Student: The target is 8-oxo-dGTP diphosphatase from Alphaproteobacteria: MQITDPKNIKTVVCIALVNEDDHILLCQRPPKKHLSGLWEFPGGKVEKGETPENAVIREVKEELNIDISQKCIAPLTFTEFDYKNFYLLLLLYVCRKWEGEPQSMENNLLKWVKPNMLRKYKMPPADDALIYSIQDLF

The starting binder is an antibody Fv: VH: QVQLVQSGAEVKKPGASVKVSCKAFGYTFTVYFIHWVRQAPGQGLEWVGWINPDTGETNYAQKFQGRVTMTRDTSISTAYMELSRLRSDDTAVYYCARRSSRYDYLDIWGQGTMVTVSS VL: DIQMTQSPSSVSASVGDRVTIACRASESIGEALNWYQQRPGKAPQLLIYAADILGSGVPSRFSGSGSGTDFTLTINSLQPEDFATYYCQQSFDNPYTFGGGTKLEIK

Co-folded model of the target and the binder:
């Protein structure tokens, strides 16, 4: 076995929130005159001392003001992306049940999107790679 | 309405300890990390560390390891930073700040607490 | 630790001028760069996050740009309230280091 010094690995979690109409929630960076915001699944970094599941629960509360029980989320898939200076590990969870109504808490635009329309939305490469797995749920 | 209110100014002698409080209003305290940042007179901002109020987990800048302790009391929505074995170069304004989600910026800052260390 | 270098350390300018402030990271931080404004005697306030997104209520004369290691804050048509100290901060990795600051003074 050969051991090398790997790139810095960044673990990020995200979640497919699936509503009663089987639509998926996407979040967009606020529009700016010189940049179009990419669409992303809700989520964020996993911090030291935090489990990935608790990270996603925290991130959706911060971003969307909804409460998710750990029992109501399930791991779905993950993807990897090489950003040259670091290696992204993106963990995707799925959830169909939560308390509250999603609200934009960070000036993000929110949109409920049919699974077969997800590819119409411009996303970061790592998020884009998750679309096929989400669509397979339906 | 969303705000962080810090305890008042402190004057300490070298070798003592100081504990600064940071009380949160208008939001769910346990959901957002609290960062501590200090600023010596006439100097720039220096990151001290953060605490996760939900779990109590902390992360400190190497410079402060062994001298700083960050804690919280979730029943009163208050974060604390304690700095021990004070030196004259610890004289600074100490800020608490809330870390926003996703992009990890500090969106709400306390008013600052002046800590003066003099013999 | 990721080192953040700001330049210049100070700049003198007049109301109406255009000013640019540079911030460089010692390694790539993607777009994880925030800018804060600090007026004399006040706490810092968020100005820009994610390299180029204006914070809530921030006037459009402020703009940010860059990715990777090199970032710029631009202030178009300076106003009297813009004379302050500006700090960049990376939020890519712990510790969340700040640049040394740029003091913008009236000429």
């Amino acid at each position: 076995m050969q051991i090398t010094d790997p790139k810095n690995i960044k673990t990020v979690v995200c979640i497919a929130l699936v509503n009663e109409d089987d639509h998926i929630l996407l979040c967009q960076r606020p529009p700016k005159k010189h940049l179009s915001g990419l669409w992303e699944f809700p989520g964020g970094k996993v911090e030291k001392g935090e489990t990935p599941e608790n990270a996603v629960i925290r991130e959706v509360k911060e971003e969307l003001n909804i409460d998710i029980s750990q029992k109501c989320i399930a791991p779905l898939t993950f993807t990897e992306f090489d950003y040259k200076n670091f290696y992204l590990l993106l963990l995707l969870y799925v959830c169909r049940k939560w308390e509250g109504e999603p609200q934009s808490m960070e000036n993000n635009l929110l949109k409920w999107v049919k699974p077969n329309m997800l590819r119409k939305y411009k996303m970061p490469p790592a998020d884009d790679a998750l679309i096929y797995s989400i669509q397979d749920l339906f | 309405q969303v705000q962080l209110v810090q305890s008042g100014a402190e004057v300490k002698k070298p070798g003592a300890s100081v504990k600064v409080s940071c009380k949160a209003f208008g939001y769910t305290f346990t959901v957002y990390f609290i960062h501590w940042v200090r600023q010596a007179p006439g100097q720039g901002l220096e990151w001290v560390g953060w605490i996760n109020p939900d779990t109590g987990e902390t992360n400190y800048a190497q410079k402060f390891q062994g001298r700083v302790t960050m804690t919280r009391d979730t029943s009163i929505s208050t974060a604390y930073m304690e700095l021990s074995r004070l030196r004259s170069d610890d004289t600074a304004v100490y800020y608490c700040a809330r870390r926003s989600s996703r992009y990890d910026y500090l969106d709400i800052w306390g008013q600052g607490t002046m800590v003066t260390v003099s013999s | 630790d990721i080192q953040m270098t700001q330049s210049p350390s100070s700049v003198s300018a007049s109301v109406g001028d255009r000013v640019t402030i540079a911030c460089r990271a010692s390694e790539s931080i993607g777009e994880a760069l925030n800018w804060y404004q600090q007026r004399p005697g006040k706490a810092p306030q968020l100005l820009i996050y994610a390299a180029d997104i204006l914070g809530s209520g921030v006037p459009s004369r402020f703009s940010g740009s860059g990715s990777g290691t090199d970032f710029t804050l631009t202030i178009n048509s300076l106003q009297p309230e813009d004379f302050a100290t500006y700090y960049c901060q990376q939020s890519f990795d712990n510790p969340y280091t700040f640049g040394g600051g740029t003091k913008l003074e009236i000429k």

Where do they meet?

Tutor: All structures and outcomes here come from computational prediction rather than measurement. Numbering runs sequentially along each chain, not by an antibody scheme. The VH loops face an acidic surface that includes target Glu40, Glu47, Glu62, Glu63 and Glu106. The VL loops reach target Lys10, Arg29, Pro30 and Phe86, and both chains meet target Lys45. Each trial edits the baseline, meaning the best design so far.

Student: Does VL Asp52 to Met make this a better binder?

Tutor: No, it's predicted to be no different. In CDR-L2, Asp52 forms a salt bridge with target Arg29, whereas Met lies against target Lys32. The new packing may offset the lost charge pair. The baseline stays.

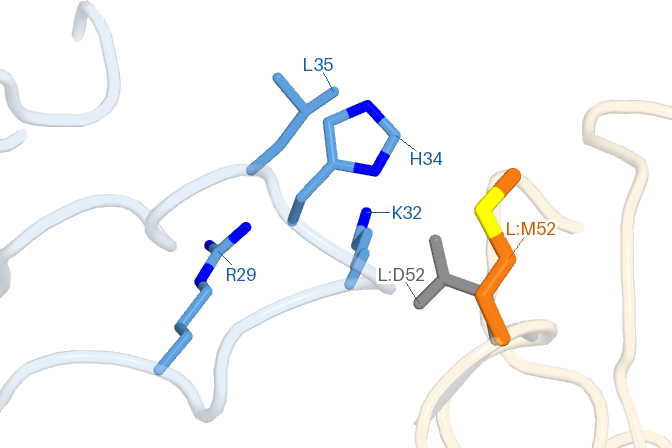
VL Asp52 to Met, with the old side chain gray, the new one orange, and target residues, including Arg29 and Lys32, blue. Throughout, dashed lines are the polar contacts of just the one model drawn; some don't hold up in repeat predictions, and the text doesn't count them.

Student: With VH Ser101 to Arg, does the binder still hold on as well?

Tutor: No, it's expected to hold on far less well. The backbone of this CDR-H3 serine hydrogen-bonds to target Glu106. The Arg variant cannot be placed reliably, so crowding is only a guess.

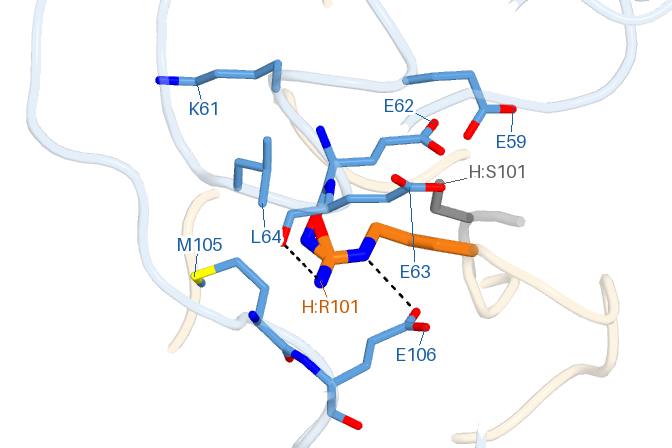
VH Ser101 to Arg, near target Glu59, Glu62 and Glu106.

Student: Is the VL Asp52 to Val variant going to bind worse?

Tutor: No, about equally, by prediction. Like Met, Val trades the salt bridge with target Arg29 for contact with target Lys32, suggesting that this bridge is dispensable. Asp stays.

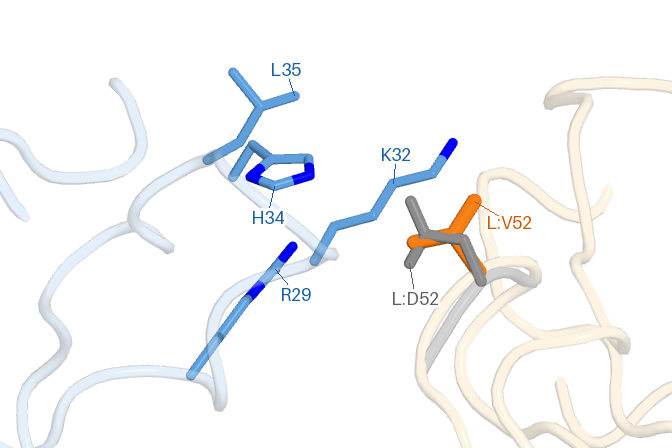
VL Asp52 to Val, near target Arg29 and Lys32.

Student: Does VH Tyr103 to Val improve binding?

Tutor: No, predicted binding is far worse. Tyr103, in CDR-H3, hydrogen-bonds to target Glu40, and with Val no dependable complex emerges. A short, branched side chain may be unable to fill the ring's place.

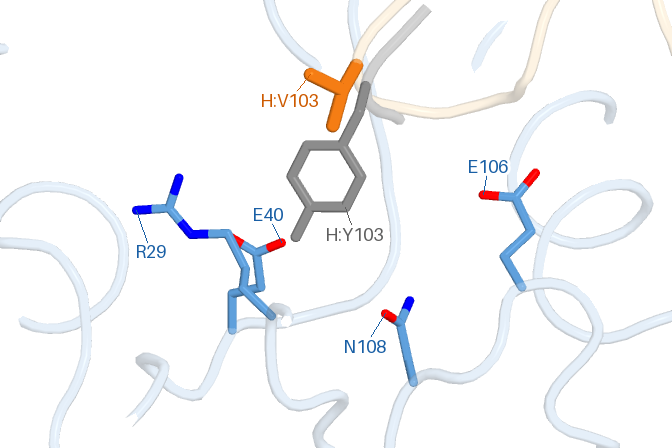
VH Tyr103 to Val, near target Arg29, Glu40 and Glu106.

Student: Does the VL Gly30 to Leu variant hold on as well as before?

Tutor: Yes, and even better, as modelled. Gly30, in CDR-L1, has no consistent target contact, while Leu rests against target Phe86. That hydrophobic contact probably outweighs the loss of the VH Ser101 backbone bond to target Glu106. This becomes the baseline.

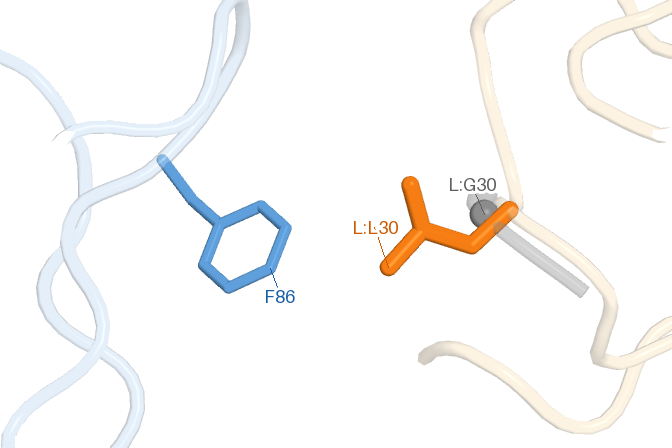
VL Gly30 to Leu, beside target Phe86.

Student: Is VL Glu31 to Gly going to make binding worse?

Tutor: Yes, worse in the prediction. The CDR-L1 glutamate forms a salt bridge with target Arg29, and Gly offers no lasting contact in exchange. It may also loosen the loop.

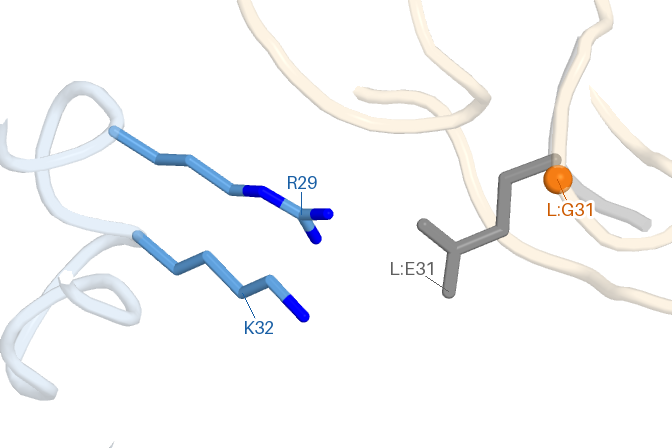
VL Glu31 to Gly, near target Arg29 and Lys32.

Student: Does VH Tyr103 to Asn make a better binder?

Tutor: No, a worse one is predicted. In this baseline, Tyr lies against target Arg29 and bonds to target Glu40, whereas Asn only grazes target Glu106. New contacts from VH Tyr32 and Ser101 to target Glu62 apparently don't compensate.

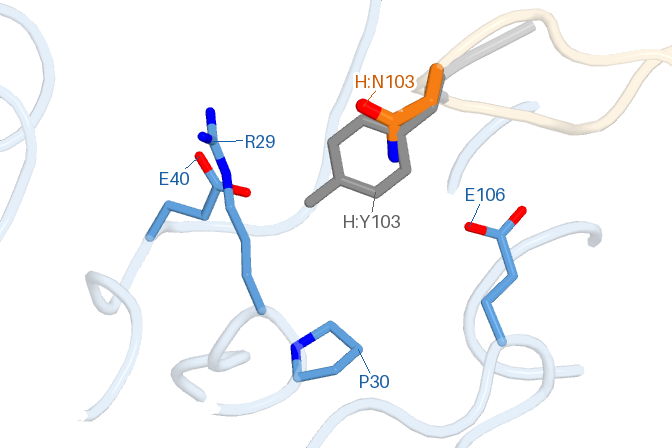
VH Tyr103 to Asn, near target Arg29, Glu40 and Glu106.

Student: With VH Ser100 to Ile, is the hold as good as before?

Tutor: Yes, and it's computed to be better still. Ser100, in CDR-H3, has no steady partner, and Ile merely brushes target Glu62 and Glu106, so the benefit may be indirect. VH Ser101 gains a hydrogen bond to target Glu62, and VH Asn59 meets target Lys48. VH Arg102 gains a salt bridge to target Glu63 while leaving target Phe41 and Gly43. Ile joins the baseline.

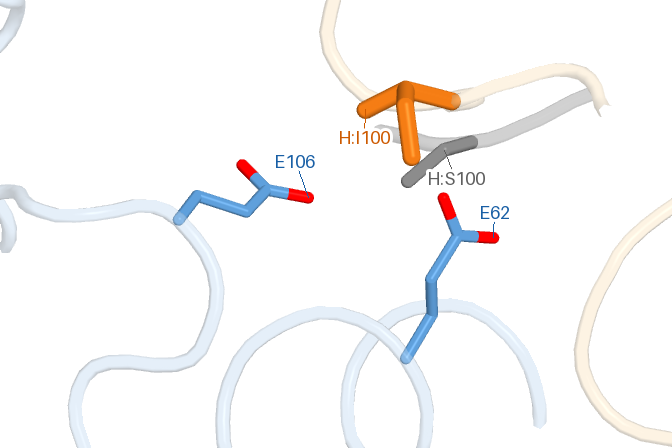
VH Ser100 to Ile, near target Glu62 and Glu106.

Student: Will the VH Asp104 to Gln variant bind worse?

Tutor: Yes, that's the prediction. This CDR-H3 aspartate forms a salt bridge with target Lys45, despite the like charge of target Glu47 nearby. Neutral Gln hydrogen-bonds to that glutamate but gives up the bridge, and the VL Ser91 backbone also loses the lysine. Holding target Lys45 seems to matter more than easing the repulsion.

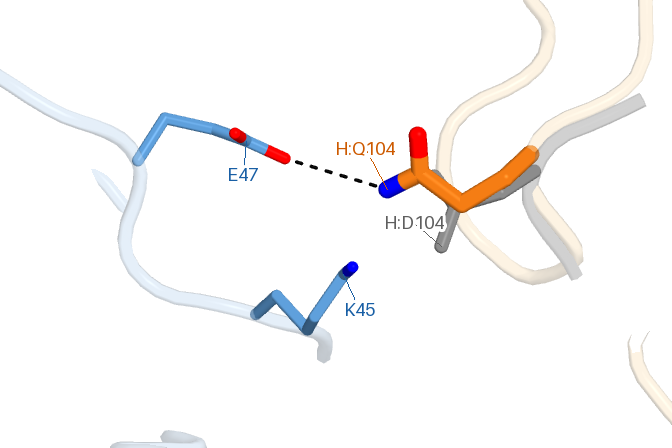
VH Asp104 to Gln, near target Lys45 and Glu47.

Student: Does VH Thr58 to Arg improve the binder?

Tutor: No, modelled binding is about the same. Either residue at this CDR-H2 position bonds to target Lys48 through its backbone, which may explain why the side chain matters little. Thr stays.

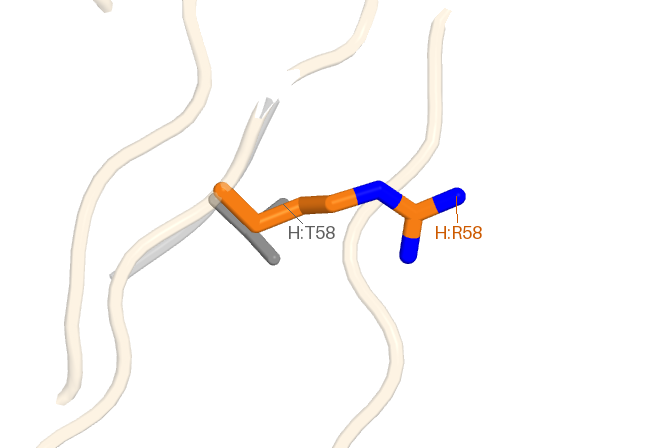
VH Thr58 to Arg, with no target residue close enough to draw.

Student: Does the VH Ser101 to Lys variant still hold on as well?

Tutor: No, its predicted hold is far weaker. Ser now bonds to target Glu62 through both side chain and backbone, while the Lys variant has no trustworthy placement. Together with Arg, this suggests that long, positive side chains fit poorly here, despite the acidic surroundings.

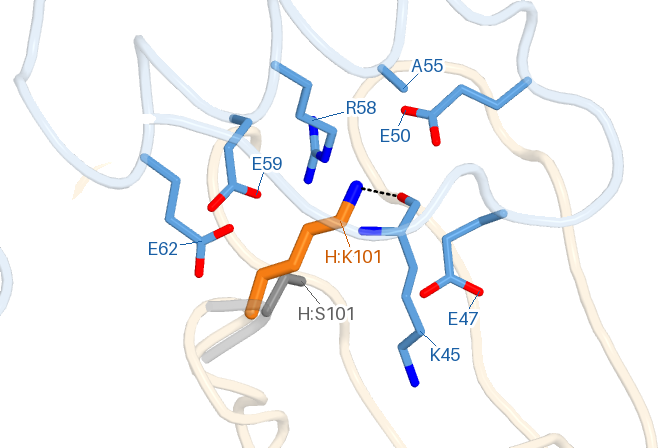
VH Ser101 to Lys, near target Arg58, Glu59 and Glu62.

Student: Is VH Tyr103 to Phe going to weaken binding?

Tutor: No, it's expected to bind about equally. Phe lacks the hydroxyl that bonds to target Glu40, but it keeps contact with target Arg29 and adds target Pro30. Set beside Val and Asn, this points to the aromatic ring as the important part. The baseline keeps Tyr.

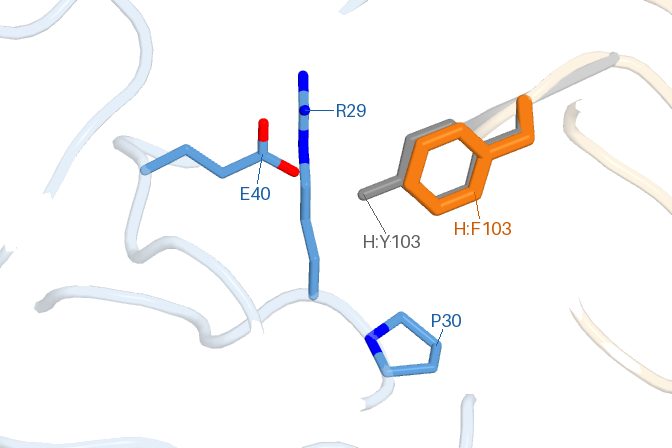
VH Tyr103 to Phe, near target Arg29, Pro30 and Glu40.

Student: Does VL Phe92 to Tyr make a better binder?

Tutor: No, a far worse one, by prediction. In CDR-L3, both rings sit against target Lys10 and Phe86, but Tyr loses the backbone bond to target Lys45. Other contacts go too, including that of VL Leu30 with target Tyr83. The added hydroxyl may shift the fit, though the contacts don't fully explain so large a drop.

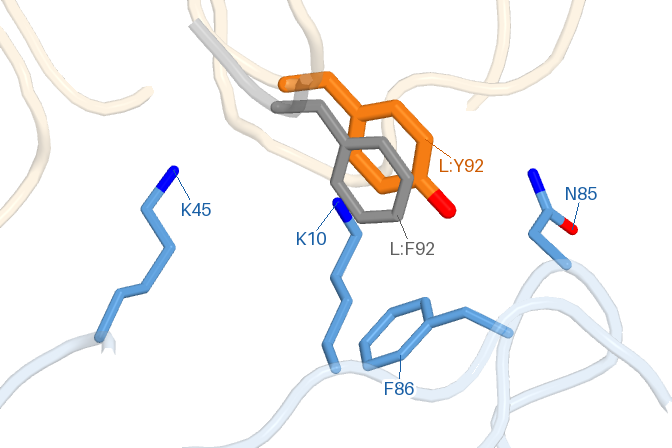
VL Phe92 to Tyr, near target Lys10, Lys45 and Phe86.

Student: With VH Tyr105 to Ile, does the binder hold on as well?

Tutor: No, less well, as computed. Neither residue at this CDR-H3 position steadily touches the target. VH Ser101 and Arg102 lose contacts with target glutamates, although VL Tyr96 gains bonds to target Lys45 and Glu47. Perhaps VH Tyr105 supports the loop's shape.

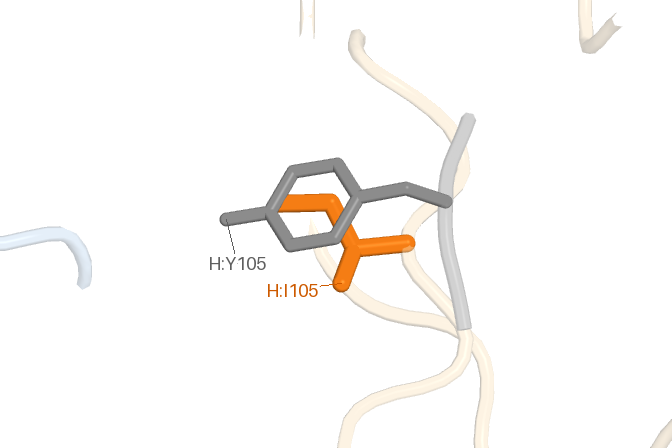
VH Tyr105 to Ile, with no target residue close enough to draw.

Student: Is the VL Asn94 to Arg variant going to bind worse?

Tutor: Yes, predicted binding falls. This CDR-L3 asparagine just skims target Glu47, and Arg finds no regular partner despite its positive charge. The VL Phe92 backbone also loses its bond to target Lys45, so the larger residue may disturb the loop.

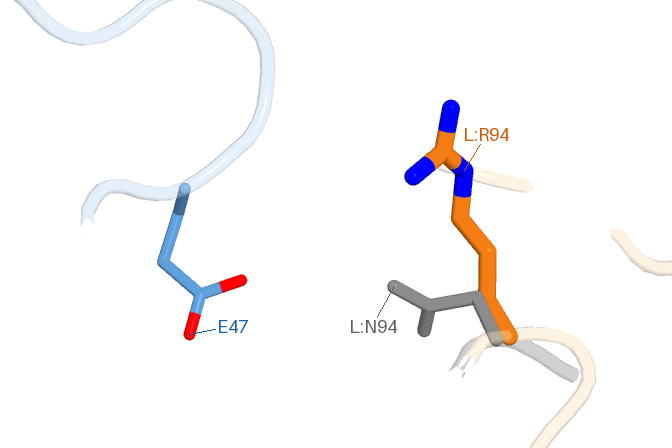
VL Asn94 to Arg, near target Glu47.

Student: Does VH Arg99 to Ala improve binding?

Tutor: No, it's predicted to be far worse. Arg99, in CDR-H3, forms a salt bridge with target Glu47, though it also sits near the positive target Arg58. With Ala, the complex is too uncertain to read, but losing the bridge and the side chain's bulk plausibly outweighs any relief from repulsion.

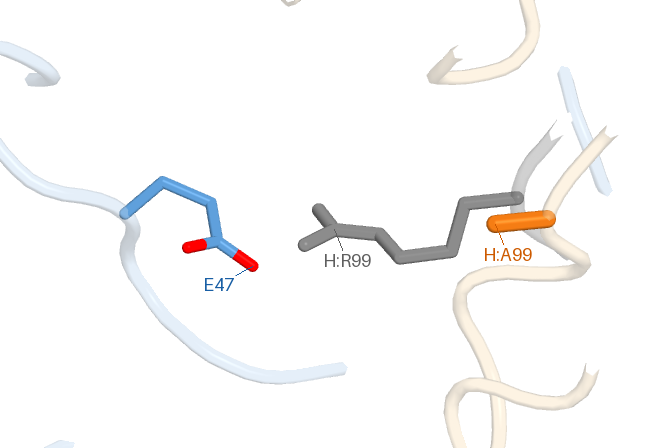
VH Arg99 to Ala, near target Glu47.

Student: Does the VH Glu57 to Asn variant hold on as well as before?

Tutor: Yes, and even better, in the prediction. In CDR-H2, Glu leans on target Lys48 and Gly49, whereas Asn hydrogen-bonds to that lysine's backbone. A short, neutral amide may suit this loop better. VH Tyr103 also gains contact with target Pro30, though VH Trp50 and Thr58 let go of target Lys48, and VH Arg102 loses its bridge to target Glu63. This becomes the baseline.

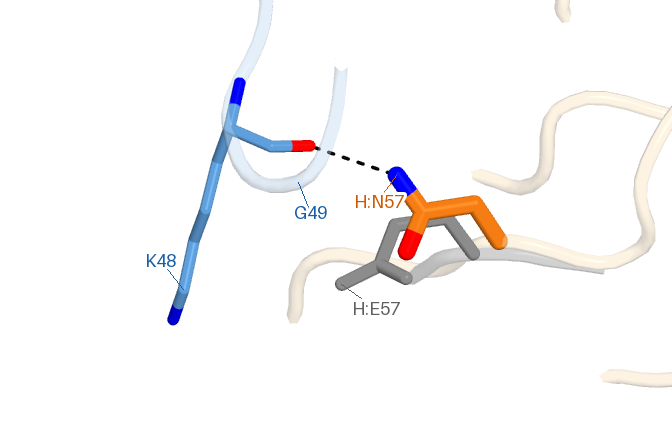
VH Glu57 to Asn, near target Lys48 and Gly49.

Student: Which design ranks best overall?

Tutor: The one combining VL Gly30 to Leu, VH Ser100 to Ile and VH Glu57 to Asn. It has a confidently modelled interface and is predicted to bind far better than the start.

Its sequence is: VH: QVQLVQSGAEVKKPGASVKVSCKAFGYTFTVYFIHWVRQAPGQGLEWVGWINPDTGNTNYAQKFQGRVTMTRDTSISTAYMELSRLRSDDTAVYYCARRISRYDYLDIWGQGTMVTVSS VL: DIQMTQSPSSVSASVGDRVTIACRASESILEALNWYQQRPGKAPQLLIYAADILGSGVPSRFSGSGSGTDFTLTINSLQPEDFATYYCQQSFDNPYTFGGGTKLEIK

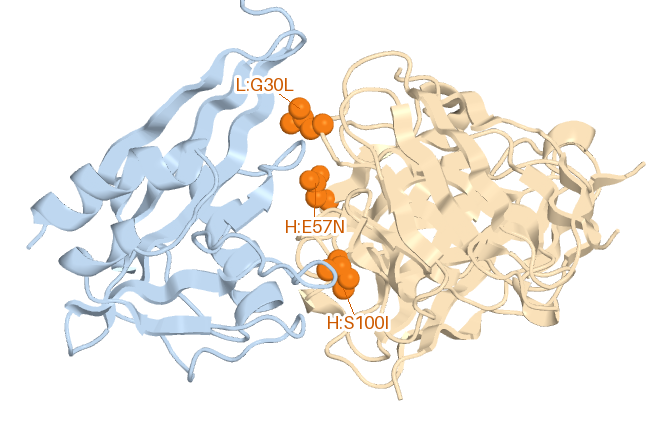
The whole final complex, with the target pale blue, the binder pale orange, and side chains that differ from the start as orange spheres.

Student: So what does this target want from a binder?

Tutor: The predictions favor matched charges in CDR-H3, with VH Arg99 facing target Glu47 and VH Asp104 facing target Lys45. VH Arg102 pairs with target Glu40, though no trial tests it. They also favor a small, polar Ser at VH 101, an aromatic ring at VH 103, and VH Ile100 and Tyr105, which may shape the loop. In CDR-H2, the amide of VH Asn57 appears to suit the backbone of target Lys48.

On VL, they favor hydrophobic Leu30 and Phe92 against target Phe86. VL Glu31 fares better than Gly, although its salt bridge is absent from the final interface. VL 52 tolerates Met or Val, and VH 58 tolerates Arg.

The largest predicted losses come from Arg or Lys at VH 101, Val at VH 103, Ala at VH 99 and Tyr at VL 92. Asn at VH 103, Gln at VH 104, Ile at VH 105 and Arg at VL 94 are disfavored too. Although much of this site is acidic, no trial that introduces Arg or Lys improves predicted binding.